Student: The target is a winged helix-turn-helix transcriptional regulator from unclassified Candidatus Saccharibacteria, possibly a single domain of it: MKDTLDNNIHWQAMTLFTHLKHDLVKFAEQHNLNLSQLQALLSLEPNHPIPMNRLSCMVGCDASYITGVVDKLLALQLITRQESEHDRRIKTIELTEAGVQFREHLIRALSDFSNDYFSAVISSKDTSPTLLDLMNEVAITRQNKLT

The starting binder is a nanobody, numbered sequentially along its chain: QVQLVESGGGLVQAGDSLRLSCAASGRLSSDAAMAWFRQAPGKEREFVAAIRWSDGDTYYADSVRGRFTISKDNAKNTVNLRMNSLKSEDTAIYYCAAQQFFIEALIGNKLLYAYWGQGTQVTVSS

The two are predicted to dock like this:
């Protein structure tokens, strides 16, 4: 038989990622965040200030967009922004105590979201190692394309 | 998804009491809080009172402490605001709000509330 889109693994993978992104956007909205703001909070580690340009790289957005993300998180009082002690031109971002608590909640809620979303896949023990292998291969491939 | 519907607003005289109710549809987490905010004409929306869903702990703005009482009814998934000794300064649109994760230090930060009702008018005449 001819190729169909339903049997094409590349199309199926793109469809899965499209639906997952859509549902992750909805997850972020339940916490009054957009997806980039969610990614920024999850990328910040407790007690580990980082330069603002480092955060931009971790979220995968340009410097002008990350300013808006940071401004929202500042208004939420989940982060602080300070000048670096070594170079006053560099701004550093750090989680507040409330930000740490909120981040821990997001991690727990994301785990619940993932369980609900992938329940059929998670309950099949034959597929769980294969999914991790696929995720690792995609991450390696993407990193190679960025060089 | 959570939807919030307020009721109980109206016109009253200074010194009167009034009871607002807010019905929530949808699921609130055990870490959630429900709150009342209010907005007077020409002013920003301000925090009035909140209740933590898990244990019923209550929080009040200084301007209403001792006059207003927030309570919840778990069976009906509702939150009530009993407003006593009303003053003309209490005139506002009152909004019910909810957030899925309570942080006590930030209970009054409206930006953490993802869900909002349409509001109910309370008018206190002198």
């Amino acid at each position: 038989m001819k190729d169909t889109l339903d049997n094409n693994i590349h199309w199926q993978a793109m469809t899965l990622f499209t639906h997952l992104k859509h549902d992750l956007v909805k997850f972020a909205e339940q916490h009054n965040l957009n997806l980039s703001q969610l990614q920024a909070l999850l990328s910040l580690e407790p007690n580990h200030p980082i330069p603002m340009n480092r955060l931009s790289c971790m979220v995968g957005c340009d410097a002008s967009y990350i300013t808006g993300v940071v401004d929202k998180l500042l208004a939420l009082q989940l982060i602080t922004r300070q000048e670096s002690e070594h170079d006053r031109r560099i701004k550093t971002i750090e989680l507040t105590e409330a930000g740490v608590q909120f981040r821990e909640h997001l991690i727990r809620a994301l785990s619940d979201f993932s369980n609900d979303y992938f329940s059929a896949v998670i309950s099949s023990k034959d597929t769980s190692p294969t999914l991790l292998d696929l995720m690792n291969e995609v991450a390696i491939t993407r990193q190679n394309k960025l060089t | 998804q959570v939807q919030l519907v307020e009721s109980g607003g109206g016109l009253v005289q200074a010194g009167d009491s009034l009871r607002l109710s807010c019905a929530a549809s949808g699921r609130l987490s055990s870490d959630a809080a429900m709150a009342w905010f209010r907005q007077a004409p020409g002013k920003e929306r301000e925090f009035v009172a909140a209740i933590r869903w898990s244990d019923g702990d209550t929080y009040y703005a200084d301007s209403v402490r001792g006059r207003f009482t927030i309570s919840k009814d778990n069976a009906k998934n509702t939150v009530n605001l009993r407003m006593n000794s009303l003053k003309s300064e209490d005139t506002a649109i009152y909004y019910c709000a909810a957030q899925q994760f309570f942080i006590e230090a930030l209970i009054g930060n409206k930006l953490l509330y993802a869900y909002w009702g349409q509001g109910t008018q309370v008018t206190v005449s002198s």

Tutor: Every structure and binding effect here is inferred by computation rather than observed.

Student: How would you characterise the binding outcome of aspartate 31 to leucine with asparagine 109 to arginine?

Tutor: Predicted binding is impaired. The binder's Asp31, in CDR1, only grazes the target, but Asn109, in CDR3, hydrogen-bonds to target Gln77 and the backbone of Ala75 and Leu76. Arginine may be too long for those bonds, though the variant has no reliable pose and neither substitution is isolated. The starting design remains the incumbent, our best so far.

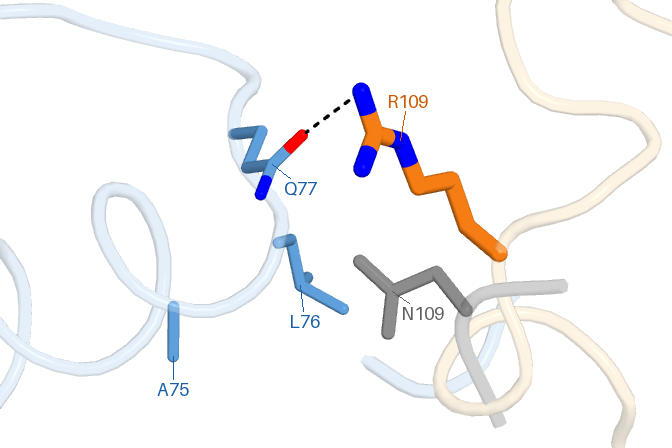
Asparagine 109 to arginine beside target Ala75, Leu76 and Gln77, with the old side chain gray, the new one orange and target residues blue. These views use one predicted model apiece and draw its polar contacts as dashes; a bond that most other predictions lack is treated as absent in the text.

Student: What does leucine 106 to tyrosine do to affinity?

Tutor: It lowers predicted affinity. Leu106, in CDR3, rests against target Gln77 and Ala98. A larger, rigid ring may not fit there, but no dependable pose emerges to show it.

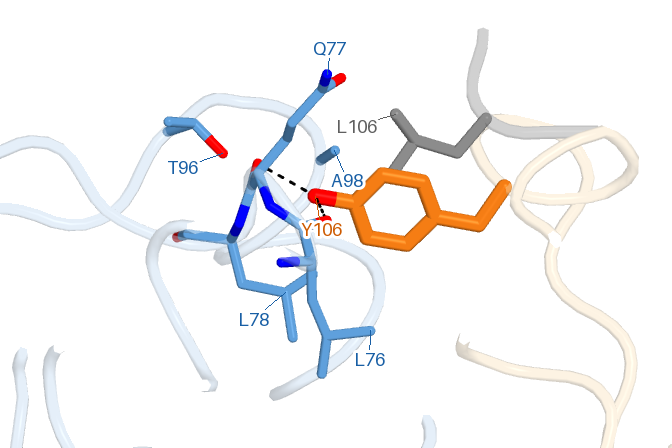
Leucine 106 to tyrosine near target Gln77 and Ala98.

Student: Does leucine 111 to valine compromise recognition?

Tutor: Yes, modelled recognition suffers. Leu111, also in CDR3, lies against target Ala75 and Leu76 while its backbone bonds to Asn32. Valine branches closer to the backbone and could disturb that arrangement, although its placement is uncertain.

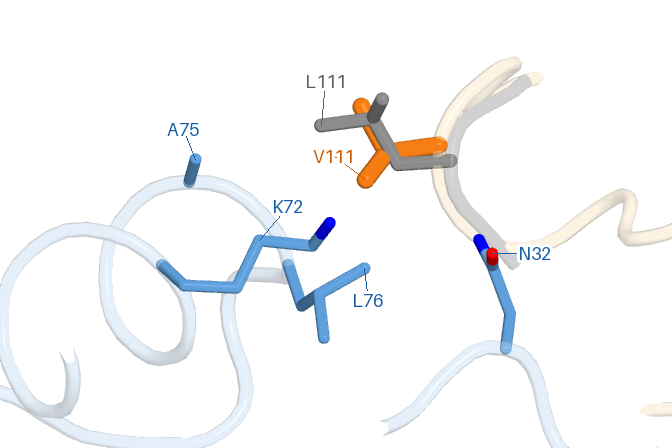
Leucine 111 to valine near target Asn32, Ala75 and Leu76.

Student: Rank phenylalanine 101 to leucine against the incumbent.

Tutor: The incumbent is predicted to bind more strongly. Its Phe101, in CDR3, packs against target Gln101, Phe102 and His105. Leucine yields no trustworthy pose, perhaps because it lacks a flat face to lay against those rings.

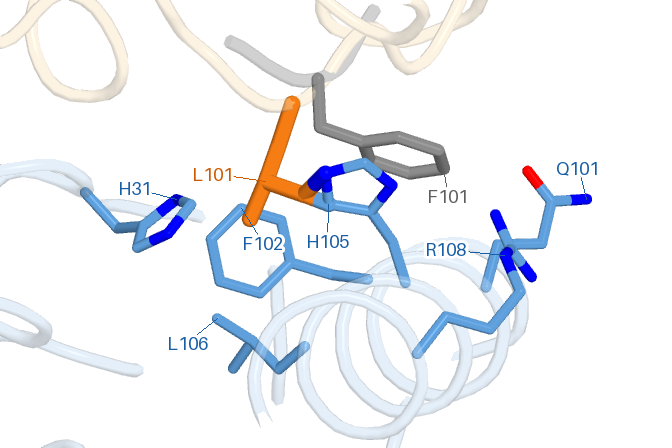
Phenylalanine 101 to leucine near target Gln101, Phe102 and His105.

Student: Would leucine 111 to glutamate with leucine 112 to tyrosine compromise the binder's hold?

Tutor: Unlikely; the predicted hold tightens greatly, making this the incumbent. Glu111 retains the contacts with target Asn32 and Ala75, and neighbouring Tyr112 retains the one with Phe102. Both lose Leu76, as does the binder's Asn109. Elsewhere in CDR3, Gln99 gains packing and a hydrogen bond with target His31, and Ile103 reaches target Gln101. The loop may be seated better overall, but neither substitution can take the credit alone.

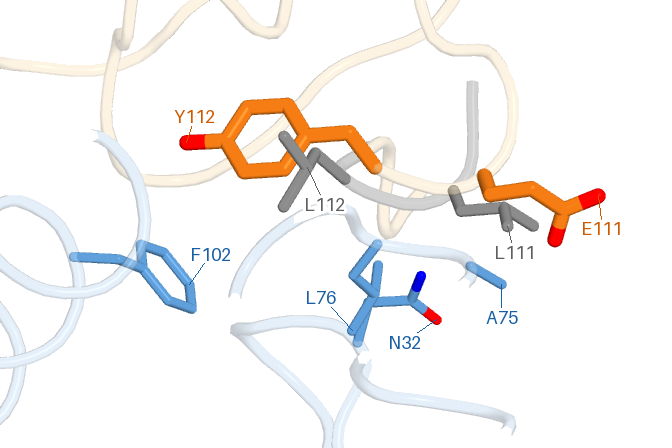
Leucine 111 to glutamate and leucine 112 to tyrosine near target Asn32, Ala75, Leu76 and Phe102.

Student: Characterise the outcome of glutamine 99 to glutamate, tyrosine 112 to phenylalanine and tyrosine 115 to arginine together.

Tutor: Predicted binding is severely impaired, with no credible pose. In the incumbent, Gln99 bonds to the backbone of target His31, Tyr112 meets Phe102, and Tyr115, late in CDR3, bonds to the backbone of Gln30. Glutamate cannot donate a hydrogen bond as glutamine does, which may matter, but the three effects are entangled.

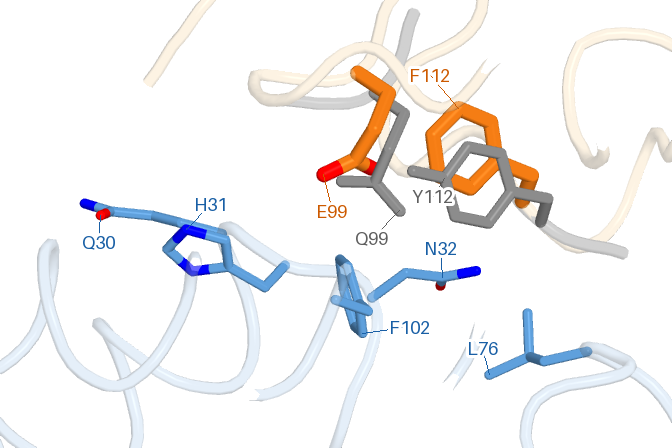
Glutamine 99 to glutamate and tyrosine 112 to phenylalanine near target His31 and Phe102.

Student: What does phenylalanine 101 to tyrosine do to affinity?

Tutor: It sharply lowers predicted affinity. Only a hydroxyl is added to the ring lying against target Gln101, Phe102 and His105, yet the variant cannot be placed with confidence. The contacts do not explain so large a drop.

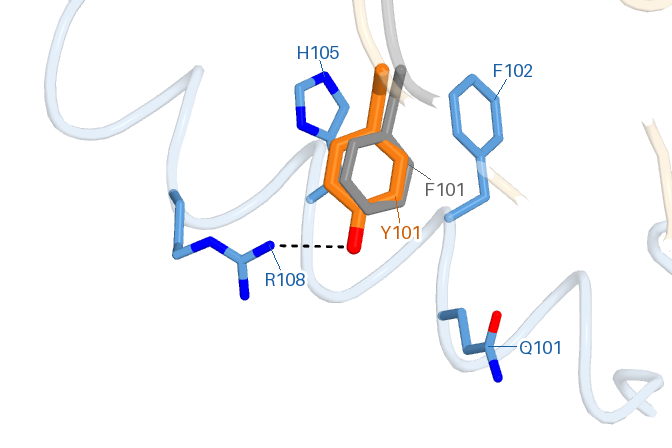
Phenylalanine 101 to tyrosine near target Gln101, Phe102 and His105.

Student: Does isoleucine 103 to threonine with tyrosine 115 to histidine compromise recognition?

Tutor: Yes, heavily, in the prediction. Ile103 covers target Ala98, Gln101 and Phe102, whereas Thr103 only hydrogen-bonds to Gln101. His115 preserves the contacts with target Gln30. New bonds form to target His105, but binder Asn109, Glu111 and Tyr112 all lose packing. Giving up nonpolar coverage at 103 is a plausible cause, though it is not isolated.

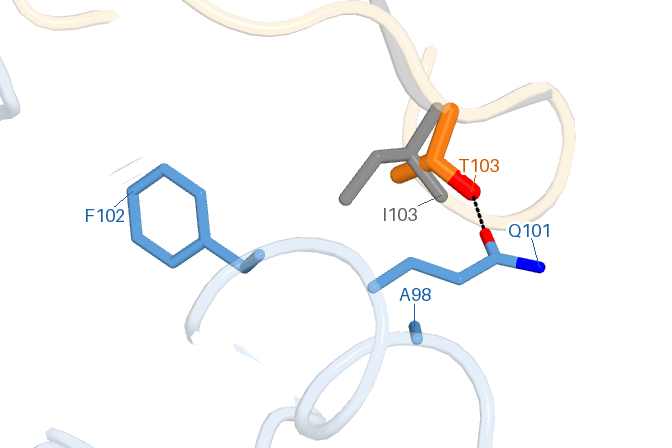
Isoleucine 103 to threonine near target Ala98, Gln101 and Phe102.

Student: Which binds more strongly, tyrosine 115 to leucine or the incumbent?

Tutor: The variant is predicted to be stronger and becomes the incumbent. Tyr115 packs against target Gln30 and bonds to its backbone, while Leu115 makes no lasting contact. The contacts do not explain the gain, but they suggest that this bond is dispensable.

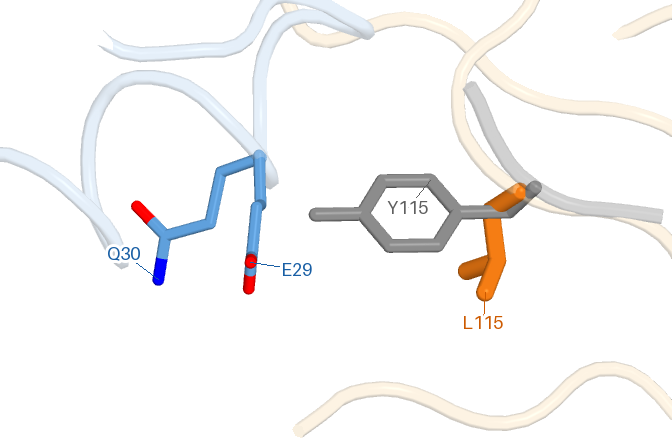
Tyrosine 115 to leucine near target Glu29 and Gln30.

Student: With Leu115 in place, would phenylalanine 101 to tyrosine compromise the hold?

Tutor: Unlikely; the predicted hold stays about the same, so the incumbent stands. Tyr101 keeps target Phe102 and His105 but loses Gln101, while binder Asn109 gains a bond to Gln77. The same substitution fares far worse alongside Tyr115, so tolerance of the hydroxyl seems to depend on the rest of the loop.

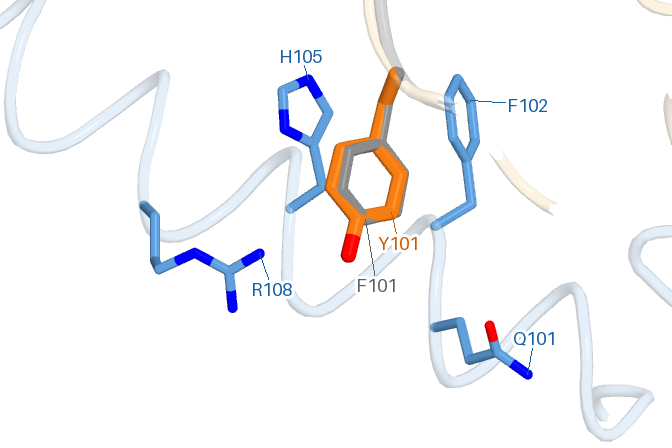
Phenylalanine 101 to tyrosine near target Gln101, Phe102 and His105.

Student: Characterise the outcome of glutamate 111 to valine, tyrosine 112 to phenylalanine and tyrosine 113 to tryptophan.

Tutor: Binding is expected to be greatly impaired. Val111 keeps its predecessor's contacts and adds target Leu76. However, Phe112 only skims target Phe102, Trp113 loses the backbone bond Tyr113 makes to Asn32, and binder Ile103 slips off Gln101. This stretch of CDR3 probably sits less snugly, with no single substitution clearly responsible.

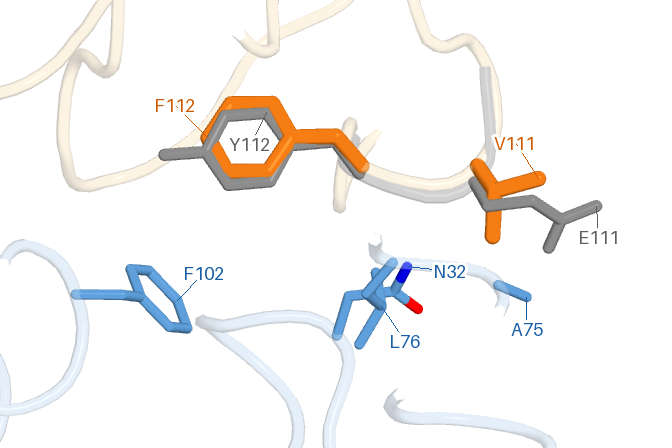
Glutamate 111 to valine and tyrosine 112 to phenylalanine near target Asn32, Ala75, Leu76 and Phe102.

Student: What do phenylalanine 101 to leucine and alanine 114 to aspartate do to affinity?

Tutor: They lower predicted affinity steeply and leave the pose unresolved. The ring facing target Phe102 and His105 is gone again. Ala114, in CDR3, nestles against target His31 and Asn32, where a larger, charged group may also be costly.

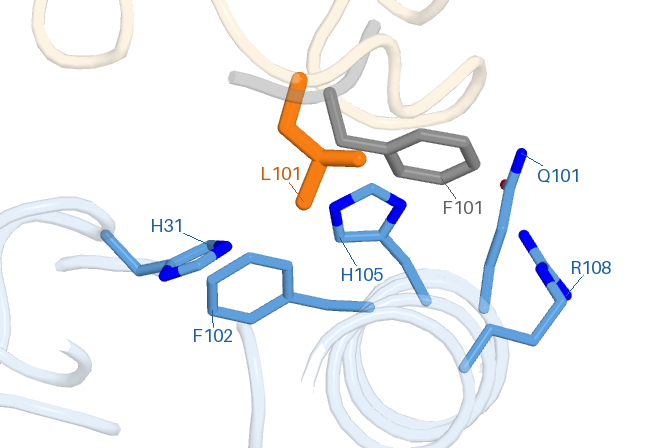
Phenylalanine 101 to leucine near target Gln101, Phe102 and His105.

Student: Does glutamine 99 to tyrosine compromise recognition?

Tutor: Yes, computed recognition weakens. Tyr99 still packs against target His31 and Phe102 and adds His105, but it bonds to the His31 side chain instead of the backbone. Binder Glu111 gains a salt bridge with target Lys72, yet Phe101, Asn109 and Glu111 lose packing on target Phe102, Gln77 and Ala75 respectively. The bulky ring may displace contacts more useful than those it brings.

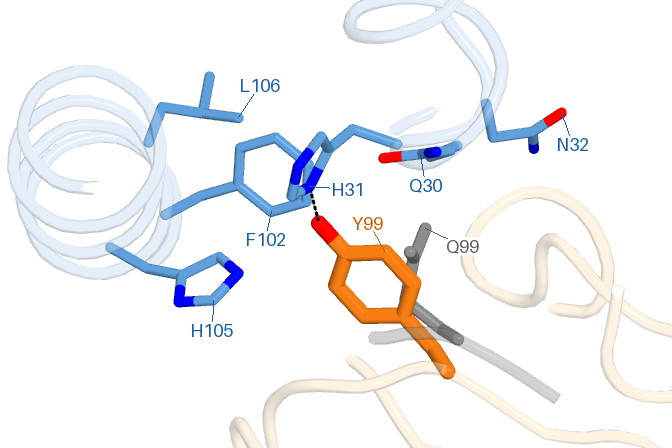
Glutamine 99 to tyrosine near target His31, Phe102 and His105.

Student: Rank phenylalanine 101 to valine with alanine 105 to serine against the incumbent.

Tutor: The incumbent is predicted to bind far more strongly. The variant adopts a different pose, with Val101 against target Asn32, Leu76 and Phe102, away from His105. Binder residue 105, in CDR3, goes from brushing target Gln77 to brushing His105. Losing the ring may remove an anchor, although the serine could contribute.

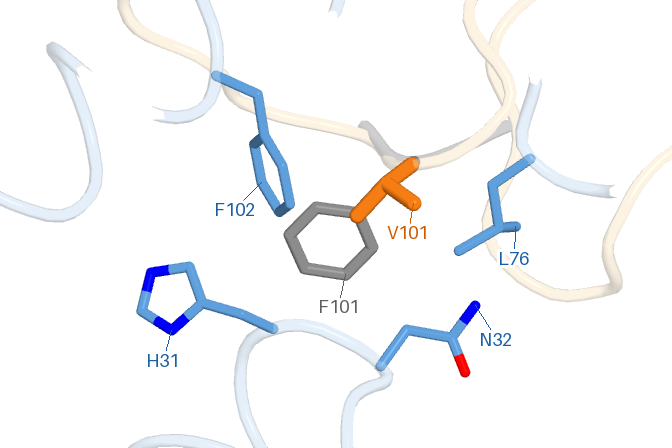
Phenylalanine 101 to valine near target Asn32, Leu76 and Phe102, with the old binder laid onto the new pose.

Student: Would phenylalanine 101 to tyrosine, alanine 105 to serine and leucine 115 to glutamine compromise the hold?

Tutor: Unlikely; the modelled hold tightens, and this becomes the incumbent. Tyr101 again keeps target Phe102 and His105 while losing Gln101. Ser105 lightly touches target Gln77 and Ala98, and Gln115 restores the bond to the Gln30 backbone. Tyr101 alone is about neutral in this background, so the gain probably involves the other substitutions or their combination.

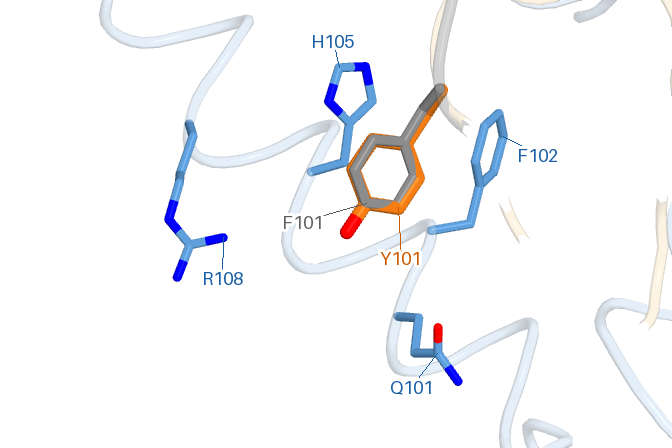
Phenylalanine 101 to tyrosine near target Gln101, Phe102 and His105.

Student: Characterise the outcome of tyrosine 101 to proline, leucine 106 to valine and asparagine 109 to aspartate.

Tutor: Predicted binding is badly impaired, and no convincing pose remains. Proline removes the ring against target Phe102 and His105, valine shortens the reach toward Gln77 and Ala98, and aspartate cannot donate asparagine's bond to the Ala75 backbone. Any of these could be responsible.

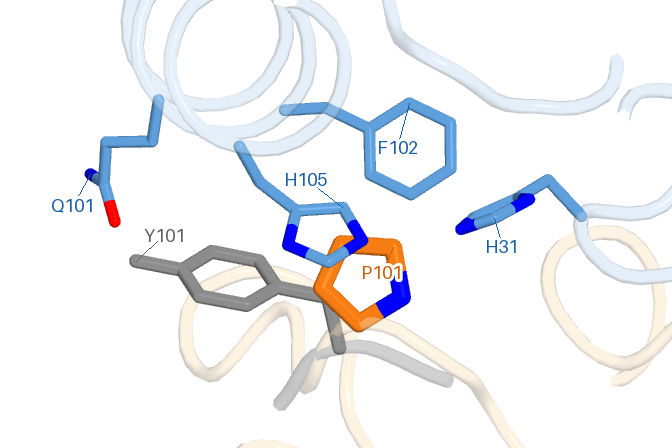
Tyrosine 101 to proline near target Phe102 and His105, with the variant laid onto the earlier design's pose.

Student: Which design is best overall?

Tutor: The incumbent, carrying Tyr101, Ser105, Glu111, Tyr112 and Gln115. It is predicted to bind far better than the start, with a confidently modelled interface: QVQLVESGGGLVQAGDSLRLSCAASGRLSSDAAMAWFRQAPGKEREFVAAIRWSDGDTYYADSVRGRFTISKDNAKNTVNLRMNSLKSEDTAIYYCAAQQYFIESLIGNKEYYAQWGQGTQVTVSS

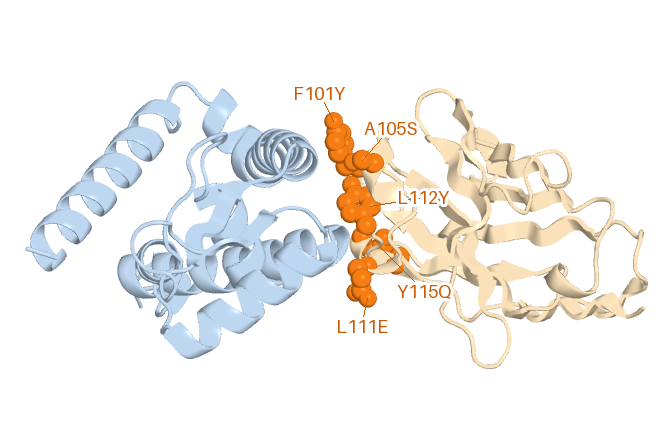
The whole final complex, with the target pale blue, the binder pale orange and side chains that differ from the start as orange spheres.

Student: What does this target want from a binder?

Tutor: The predictions favor a CDR3 that surrounds target Phe102 with an aromatic ring at 101, isoleucine at 103 and tyrosine at 112, the last paired with Glu111. Leu106 supplies nonpolar packing against target Gln77 and Ala98. Neutral amides at 99 and 109 bond to the target backbone at His31 and Ala75, while the binder's backbone at 111 and 113 holds Asn32, with small Ala114 alongside. Position 115 does better as leucine or glutamine than as tyrosine.

The predictions disfavor losing the ring at 101, pairing Tyr101 with Tyr115, and placing tyrosine at 99 or 106. Charges at 99, 109 or 114 and threonine at 103 also look unfavorable, though each appears only alongside other substitutions.